# Remodelling a minibinder against a sensor histidine kinase

Our target is a sensor histidine kinase from Pseudomonadota, possibly just one domain of it: RQLIRKAPRKKEPVNINEAIREIVELVQGEARKCGALLAMQLAECLPSVEGDRVELQQVMLNLIINALEAMSGIDGLRQVHVSTGEADGGCVLVTVRDSGPGFGPNGADHAFTAFYTTKSTGLGMGLSICRSIIDAHRGRLWASECSPRGALVQFTLPRHHDVSSS

We start from this 63-residue, two-helix minibinder: MKKKYKIELFENFFETYIKEFIKKMKREKKRKGLSSEKFAKIAKRFFRRFARYARILARLDKQ

The two are predicted to dock like this:
């Protein structure tokens, strides 16, 4: 059908640090409204990734908003920390960490089950969208618990290579 | 951030989240029927997230 053949956006070399910086600047006001500190630690020298800048920025926005929403009921310090680095095989690694309650017992394994939540109704929509986008970029997205508390959502993206010419 | 990118972010968010919301509603209806309570909870979360995105995107018009 027509919608199945959705016209693809241009894939291009993306500076992931700059894309993240733009999103973090965009959401600083929202973080402040939530009483949360939003900070970055971006690696200085990252390769570009091949991707759709808007889709990757949507992932970052969704992950940060998920973190803010997760912390809305906690009494302690509310922090979201976004970082980048290199991972195995020269991939780019992006990490979003919050100081919220985390996913609960076994919740990290269930974080991508549609509609999973520690509350009664399906709240996992943002992560399933994020996983779909990262999968389409040939990356991997996963979630885990932080010690002593908090959620950790990470994804990898293959570095941009012009291997088609070789 | 460029105004073009903000509009594209909004369009992409709108398309994907609307499709996912509709898919969730159809699945819940098929499984056990969709109570008004369950519909309201799912819809409230969806529109809360949508409103949050709209506020974020509108904020750049104030800068």
């Amino acid at each position: 059908r027509q919608l199945i053949r959705k016209a693809p956006r241009k894939k291009e070399p993306v500076n992931i640090n700059e894309a993240i910086r733009e999103i973090v600047e965009l959401v600083q006001g929202e973080a402040r409204k939530c009483g949360a500190l939003l900070a970055m630690q971006l690696a200085e020298c990252l390769p570009s990734v091949e991707g759709d800048r808007v889709e990757l920025q949507q992932v970052m926005l969704n992950l940060i908003i998920n973190a803010l929403e997760a912390m809305s009921g906690i009494d302690g310090l509310r922090q979201v920390h976004v970082s980048t680095g290199e991972a195995d095989g020269g991939c780019v690694l992006v990490t979003v960490r919050d100081s919220g309650p985390g996913f609960g017992p076994n919740g990290a394994d269930h974080a991508f089950t549609a509609f999973y939540t520690t509350k009664s109704t399906g709240l996992g929509m943002g992560l399933s969208i994020c996983r779909s986008i990262i999968d389409a970029h040939r990356g991997r997205l996963w979630a885990s618990e932080c010690s002593p508390r908090g959620a950790l959502v990470q994804f990898t993206l293959p570095r941009h290579h012009d291997v088609s010419s070789s | 951030m460029k105004k073009k990118y903000k509009i594209e972010l909004f369009e992409n968010f709108f398309e994907t989240y609307i499709k996912e919301f509709i898919k969730k509603m159809k699945r819940e209806k098929k499984r056990k029927g969709l109570s008004s309570e369950k519909f309201a909870k799912i819809a409230k979360r969806f529109f809360r997230r949508f409103a949050r995105y709209a506020r974020i995107l509108a904020r750049l018009d104030k800068q």

The site is mostly helical, spanning target residues E22 to K33, V54 to E69 and T118 to I133, with F115 and T117 on a loop. Every structure and outcome here is predicted, and none rests on measurement. We compare each mutant with the parent, the best design so far.

## 1. E20->D, R49->Q

This mutant scores level with the parent and is set aside. In helix 1, the shorter D20 leaves target I129 and only brushes M125 and S128. In helix 2, R49 touches target I65, hydrogen-bonds to N66 and forms a salt bridge with E69, whereas Q49 just hydrogen-bonds to E69. That charge pair seems dispensable.

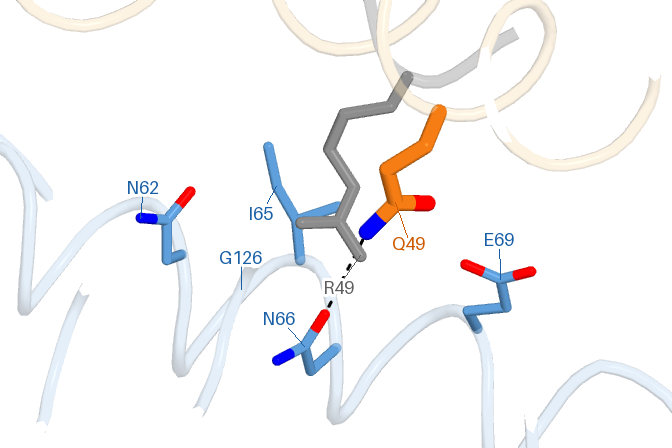
R49->Q near target I65, N66 and E69, with the old side chain gray, the new one orange and target residues blue. Each close-up shows one of several predicted models, with close polar atoms joined by dashes; the discussion ignores those that don't recur across predictions.

## 2. K41->Y, R45->I

These helix 2 replacements leave the score essentially unchanged, so the parent stays. Y41 grazes target T117 to K119, where lysine had no stable contact. I45 trades a hydrogen bond to the target's G122 backbone for packing against M125, perhaps an even exchange.

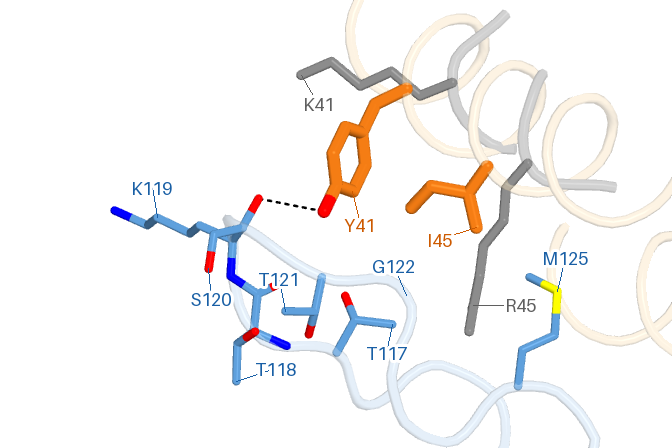
R45->I and K41->Y beside target T117 to G122 and M125.

## 3. E20->R, K24->I, R52->A, R55->Q

The mutant is inferior by the score. It cannot be placed reliably, so we have only the parent's contacts to consult. There, binder E20 and K24 touch target I129 and F115, while R52 pairs with target E30 and E69, and R55 with E30. Removing two arginines from an acidic surface is a plausible cost.

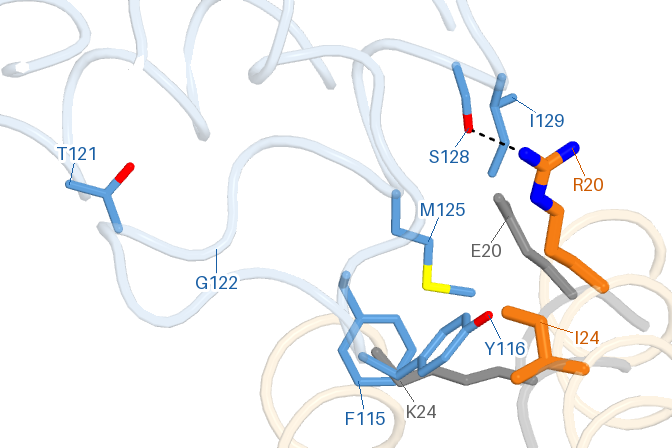
E20->R and K24->I with target F115, M125, S128 and I129.

## 4. K24->Q, I42->M, R49->M

The modelled interface improves, and this becomes the parent. Q24 in helix 1 adds target A114 to lysine's contact with F115. In helix 2, M42 reaches target F115, where isoleucine only skimmed M125, and M49 rests against E69 without arginine's polar bonds. Flexible, uncharged side chains may suit the aromatic loop, though the three share the credit.

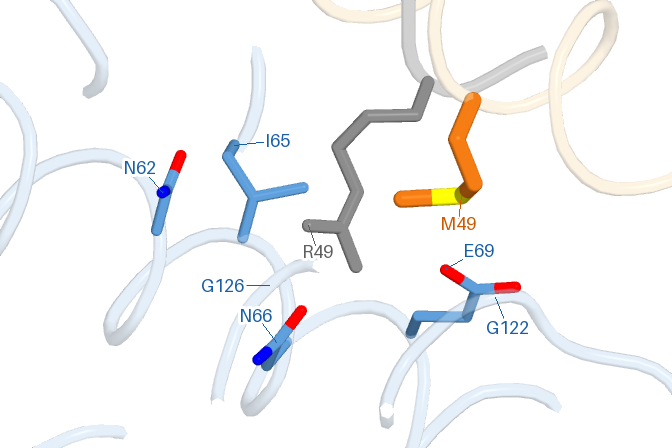
R49->M near target N66, E69 and G122.

## 5. M1->R, R45->Q, R55->L

Here the score falls far below the parent's. The binder's first residue lets go of target E22, and L55 cannot keep the salt bridge to target E30. Position 45 is marginal before and after. The lost packing and charge pairing could both matter.

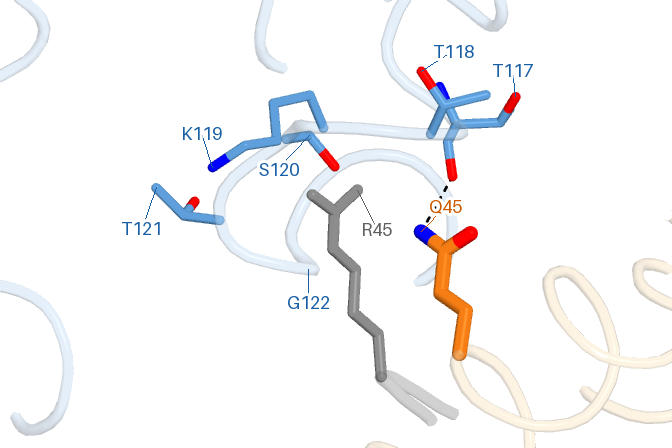
R45->Q beside target T117 to G122.

## 6. F21->S, Q24->K, Q63->E

Together these are expected to hurt. In helix 1, serine gives up the ring's contact with target M125, and lysine loses A114 and F115. The binder's last residue drops a faint contact with target E25. Thinner packing around M125 and F115 is a likely explanation.

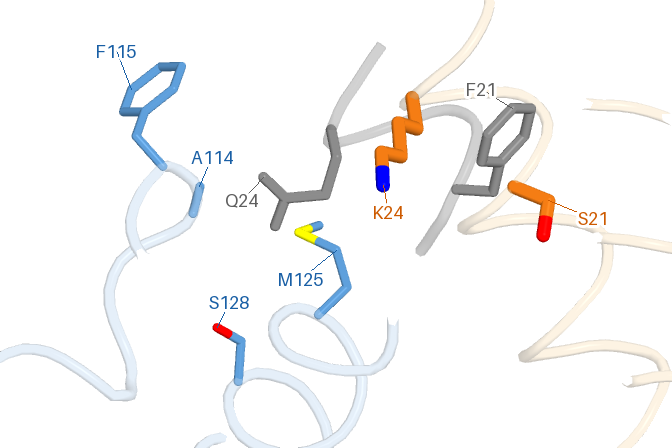
Q24->K and F21->S with target A114, F115 and M125.

## 7. Q24->M, R52->G, R59->A

This mutant is predicted to bind far more weakly, and no trustworthy pose emerges. Binder Q24 had covered target A114 and F115, and R59 lay near the like-charged K33. Glycine at 52 removes the salt bridges to target E30 and E69 and may also loosen helix 2.

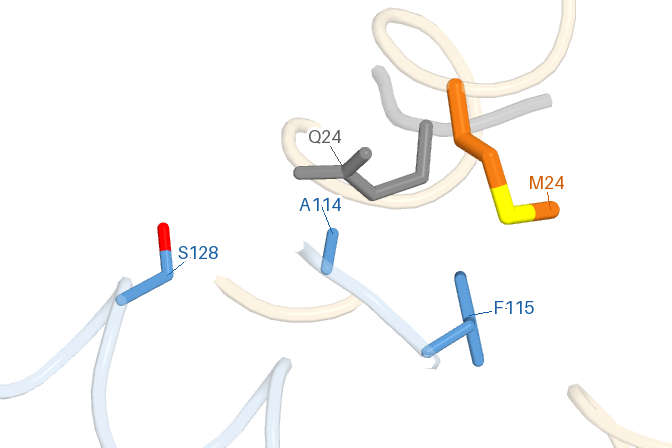
Q24->M near target A114, F115 and S128.

## 8. Y5->W, E20->F, R48->L, Q63->L

The modelled interface deteriorates sharply, leaving the binder's position uncertain. In the parent, Y5 touches target R53, E20 hydrogen-bonds to S128, R48 pairs with E69, and Q63 grazes E25. Hydrophobic replacements cannot make those polar bonds, which may explain the drop.

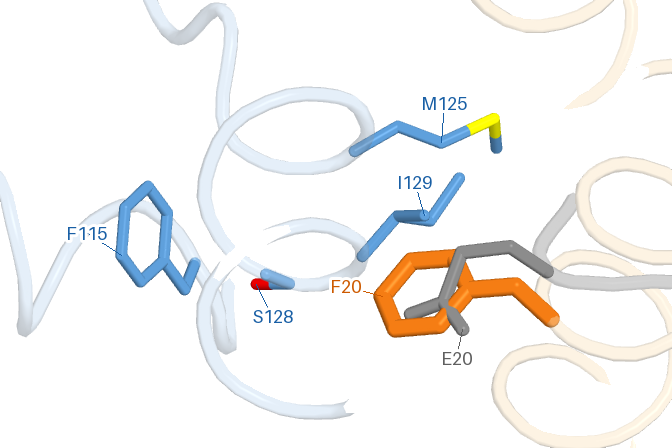
E20->F among target F115, M125, S128 and I129.

## 9. E15->P, F21->I, Q63->R

The mutant scores below the parent. I21 still meets target M125, position 15 stays off the interface, and R63 loses only a glancing contact with target E25. The contacts explain little, although proline could disturb helix 1.

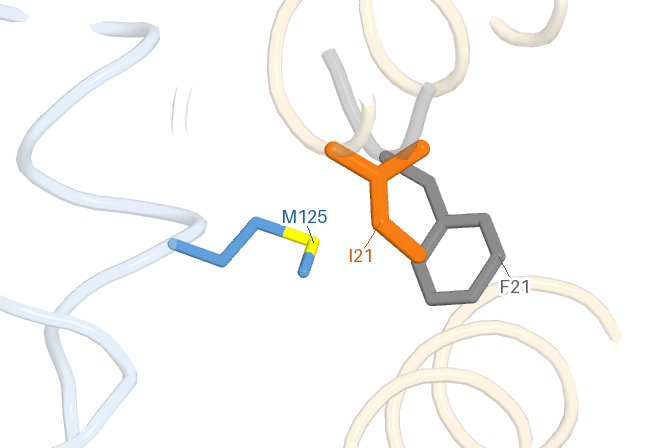
F21->I against target M125.

## 10. Y17->Q, Y53->R

This pair is predicted to bind more tightly and gives us a new parent. In helix 1, Q17 keeps target I129 but releases M125. In helix 2, the tyrosine had lain against target L61, N62 and I65; arginine retains I65, hydrogen-bonds to N66 and forms a salt bridge with E69. Its long stem and charged tip seem suited to this mixed surface. The pose also shifts, with binder L9 reaching target L61 and R59 pairing with E30, so the gain may be distributed.

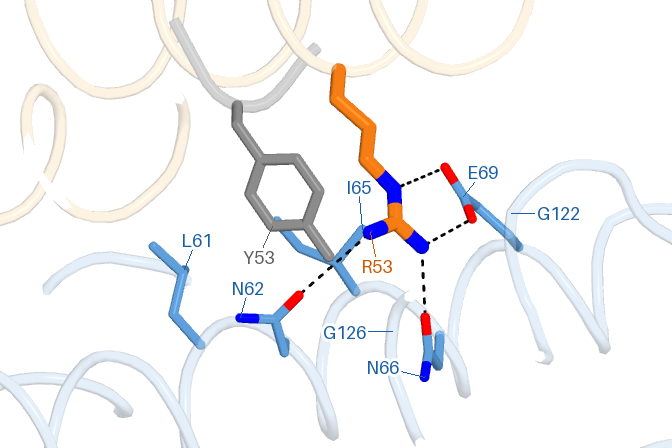
Y53->R near target N62, I65, N66 and E69.

## 11. L9->N, R52->I

By the score this mutant is far inferior, and its placement is unreliable. Binder L9, in helix 1, had nestled against target Q57, Q58 and L61, and R52 had paired with E69. We put a polar group at a hydrophobic contact and a hydrophobic group at a charged one; either could be costly.

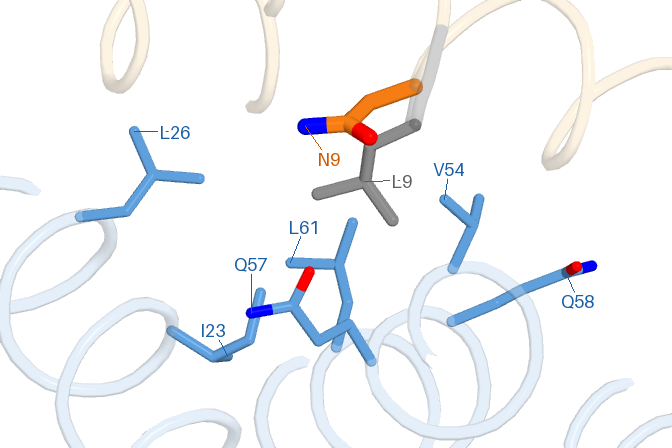
L9->N laid onto the parent's pose, near target V54, Q57, Q58 and L61.

## 12. M1->Y, E8->D, F13->H

These replacements are expected to hurt badly. Y1 loses target E22, and the shorter D8 loses the salt bridge to target R9 and most contact with V54. In helix 1, F13 had covered target L61, N62 and I65, but histidine hydrogen-bonds to Q58 instead. That bond apparently cannot offset the losses.

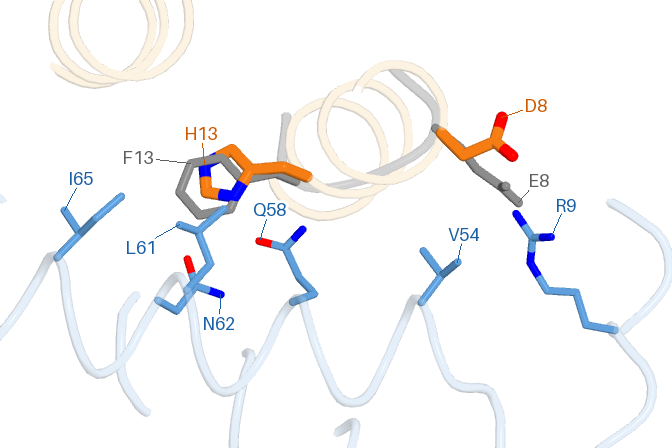
F13->H and E8->D with target R9, V54, Q58, L61 and I65.

## 13. N12->S, F13->Y

The score holds steady, and we keep the parent. Binder S12 still hydrogen-bonds to target Q58, as N12 did through its backbone. Y13 keeps target L61 and N62 while losing I65, suggesting that another six-membered ring is tolerated.

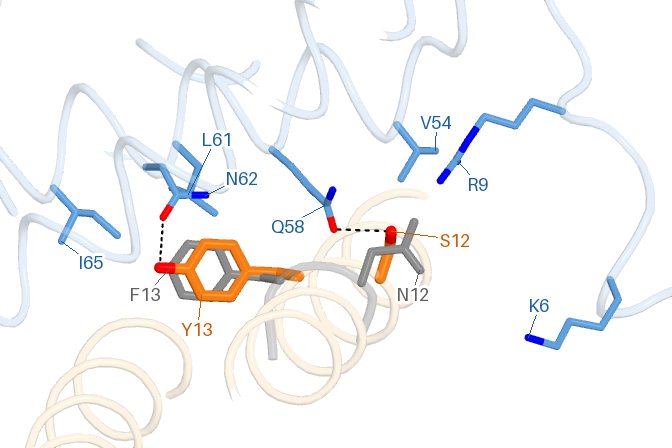
F13->Y and N12->S near target Q58, L61 and N62.

## 14. F10->L, R45->Y, I56->L, Q63->E

With these four, the modelled interface deteriorates. In helix 2, L56 keeps target E30 but loses I65, while Y45 turns faint contacts into packing against target S120. E63 gives up a hydrogen bond to the target's L26 backbone, and binder position 10 remains peripheral. The new ring seems insufficient compensation.

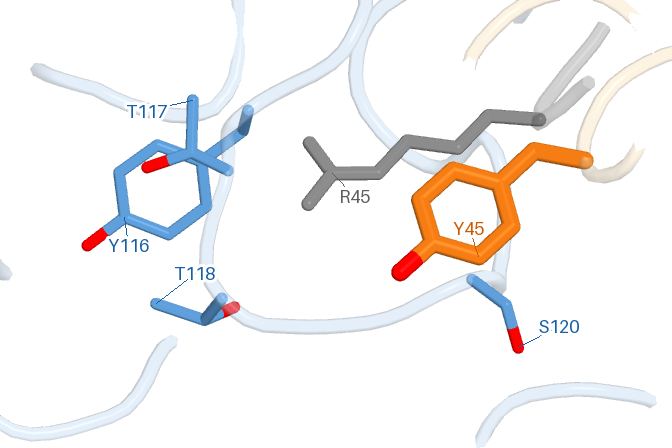
R45->Y beside target Y116, T117, T118 and S120.

## 15. F13->L, R45->P

The mutant scores below the parent. L13 only brushes target Q58 and N62, abandoning L61 and I65, and binder L9 also slips off L61. Proline, like arginine, makes only fleeting contact around target T121. The missing ring is the likelier cause.

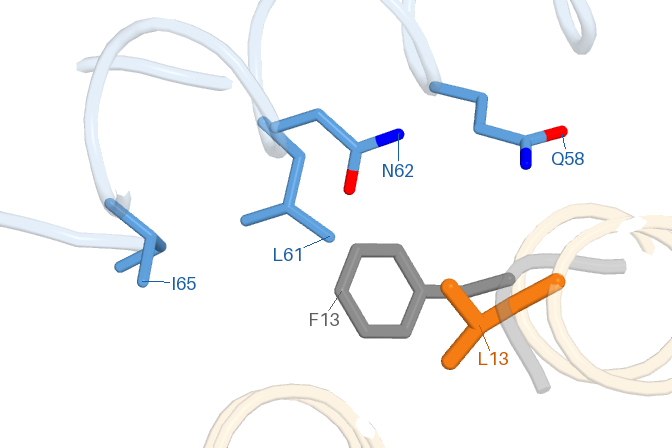
F13->L with target Q58, L61, N62 and I65.

## 16. T16->N, K38->V, K44->R, R45->P

This mutant is superior by the score and is carried forward. In helix 1, N16 keeps threonine's hydrogen bond to target Q58 and adds packing against Q58 and I129. Binder Q17 gains a hydrogen bond to target N62, and R53 one to the G122 backbone. In helix 2, positions 38 and 44 make no lasting contact and P45 stays marginal. The contacts point toward N16, though nothing isolates it. Proline's presence here strengthens the suspicion that F13->L caused the previous loss.

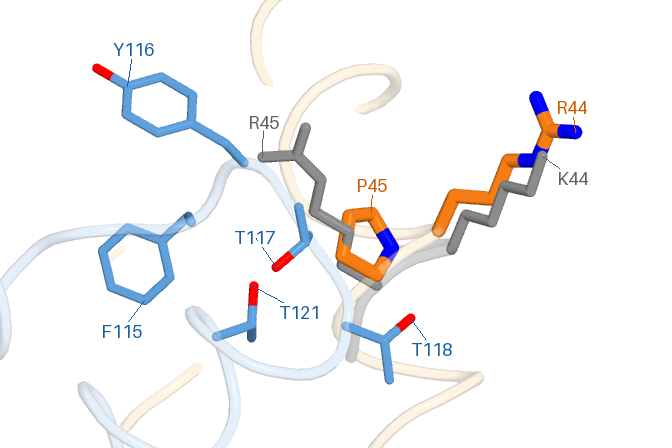
R45->P and K44->R beside target F115 to T118 and T121.

## What the predictions favor

The best design combines mutants 4, 10 and 16 and scores far above the start, with a confidently modelled interface: MKKKYKIELFENFFENQIKEFIKQMKREKKRKGLSSEVFAKMARPFFRMFARRARILARLDKQ

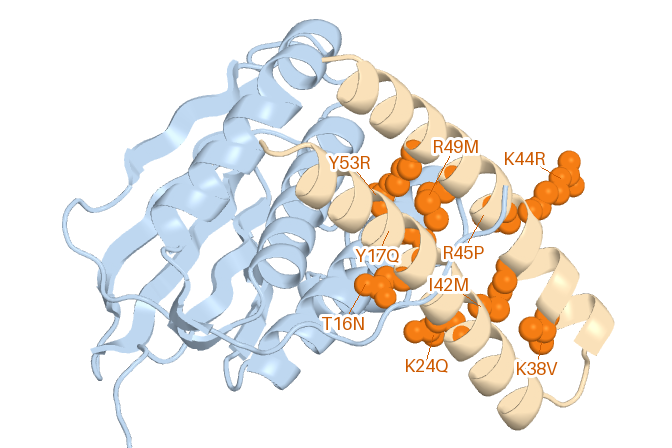
The final complex, with the target pale blue, the binder pale orange and side chains changed from the start as orange spheres.

Because replacements always come in groups, our lessons are inferences. On helix 1, the predictions favor hydrophobic L9 and aromatic F13 over target L61, with hydrogen-bonding N16, Q17 and E20 facing target Q58, N62 and S128. Uncharged Q24 and M42 cover target F115.

On helix 2, they favor arginines at 52 and 53 for target E69 and at 59 for E30, with I56 against target I65 and L60 against L26. Position 49 needs no charge, and position 45 shows no clear preference.

They argue against removing binder R52 or R55, shrinking the ring at 13, or placing polar residues at 9 and bulky ones at 20. Mutants that replace M1, F21 or Q63 also score lower, though always with other changes alongside.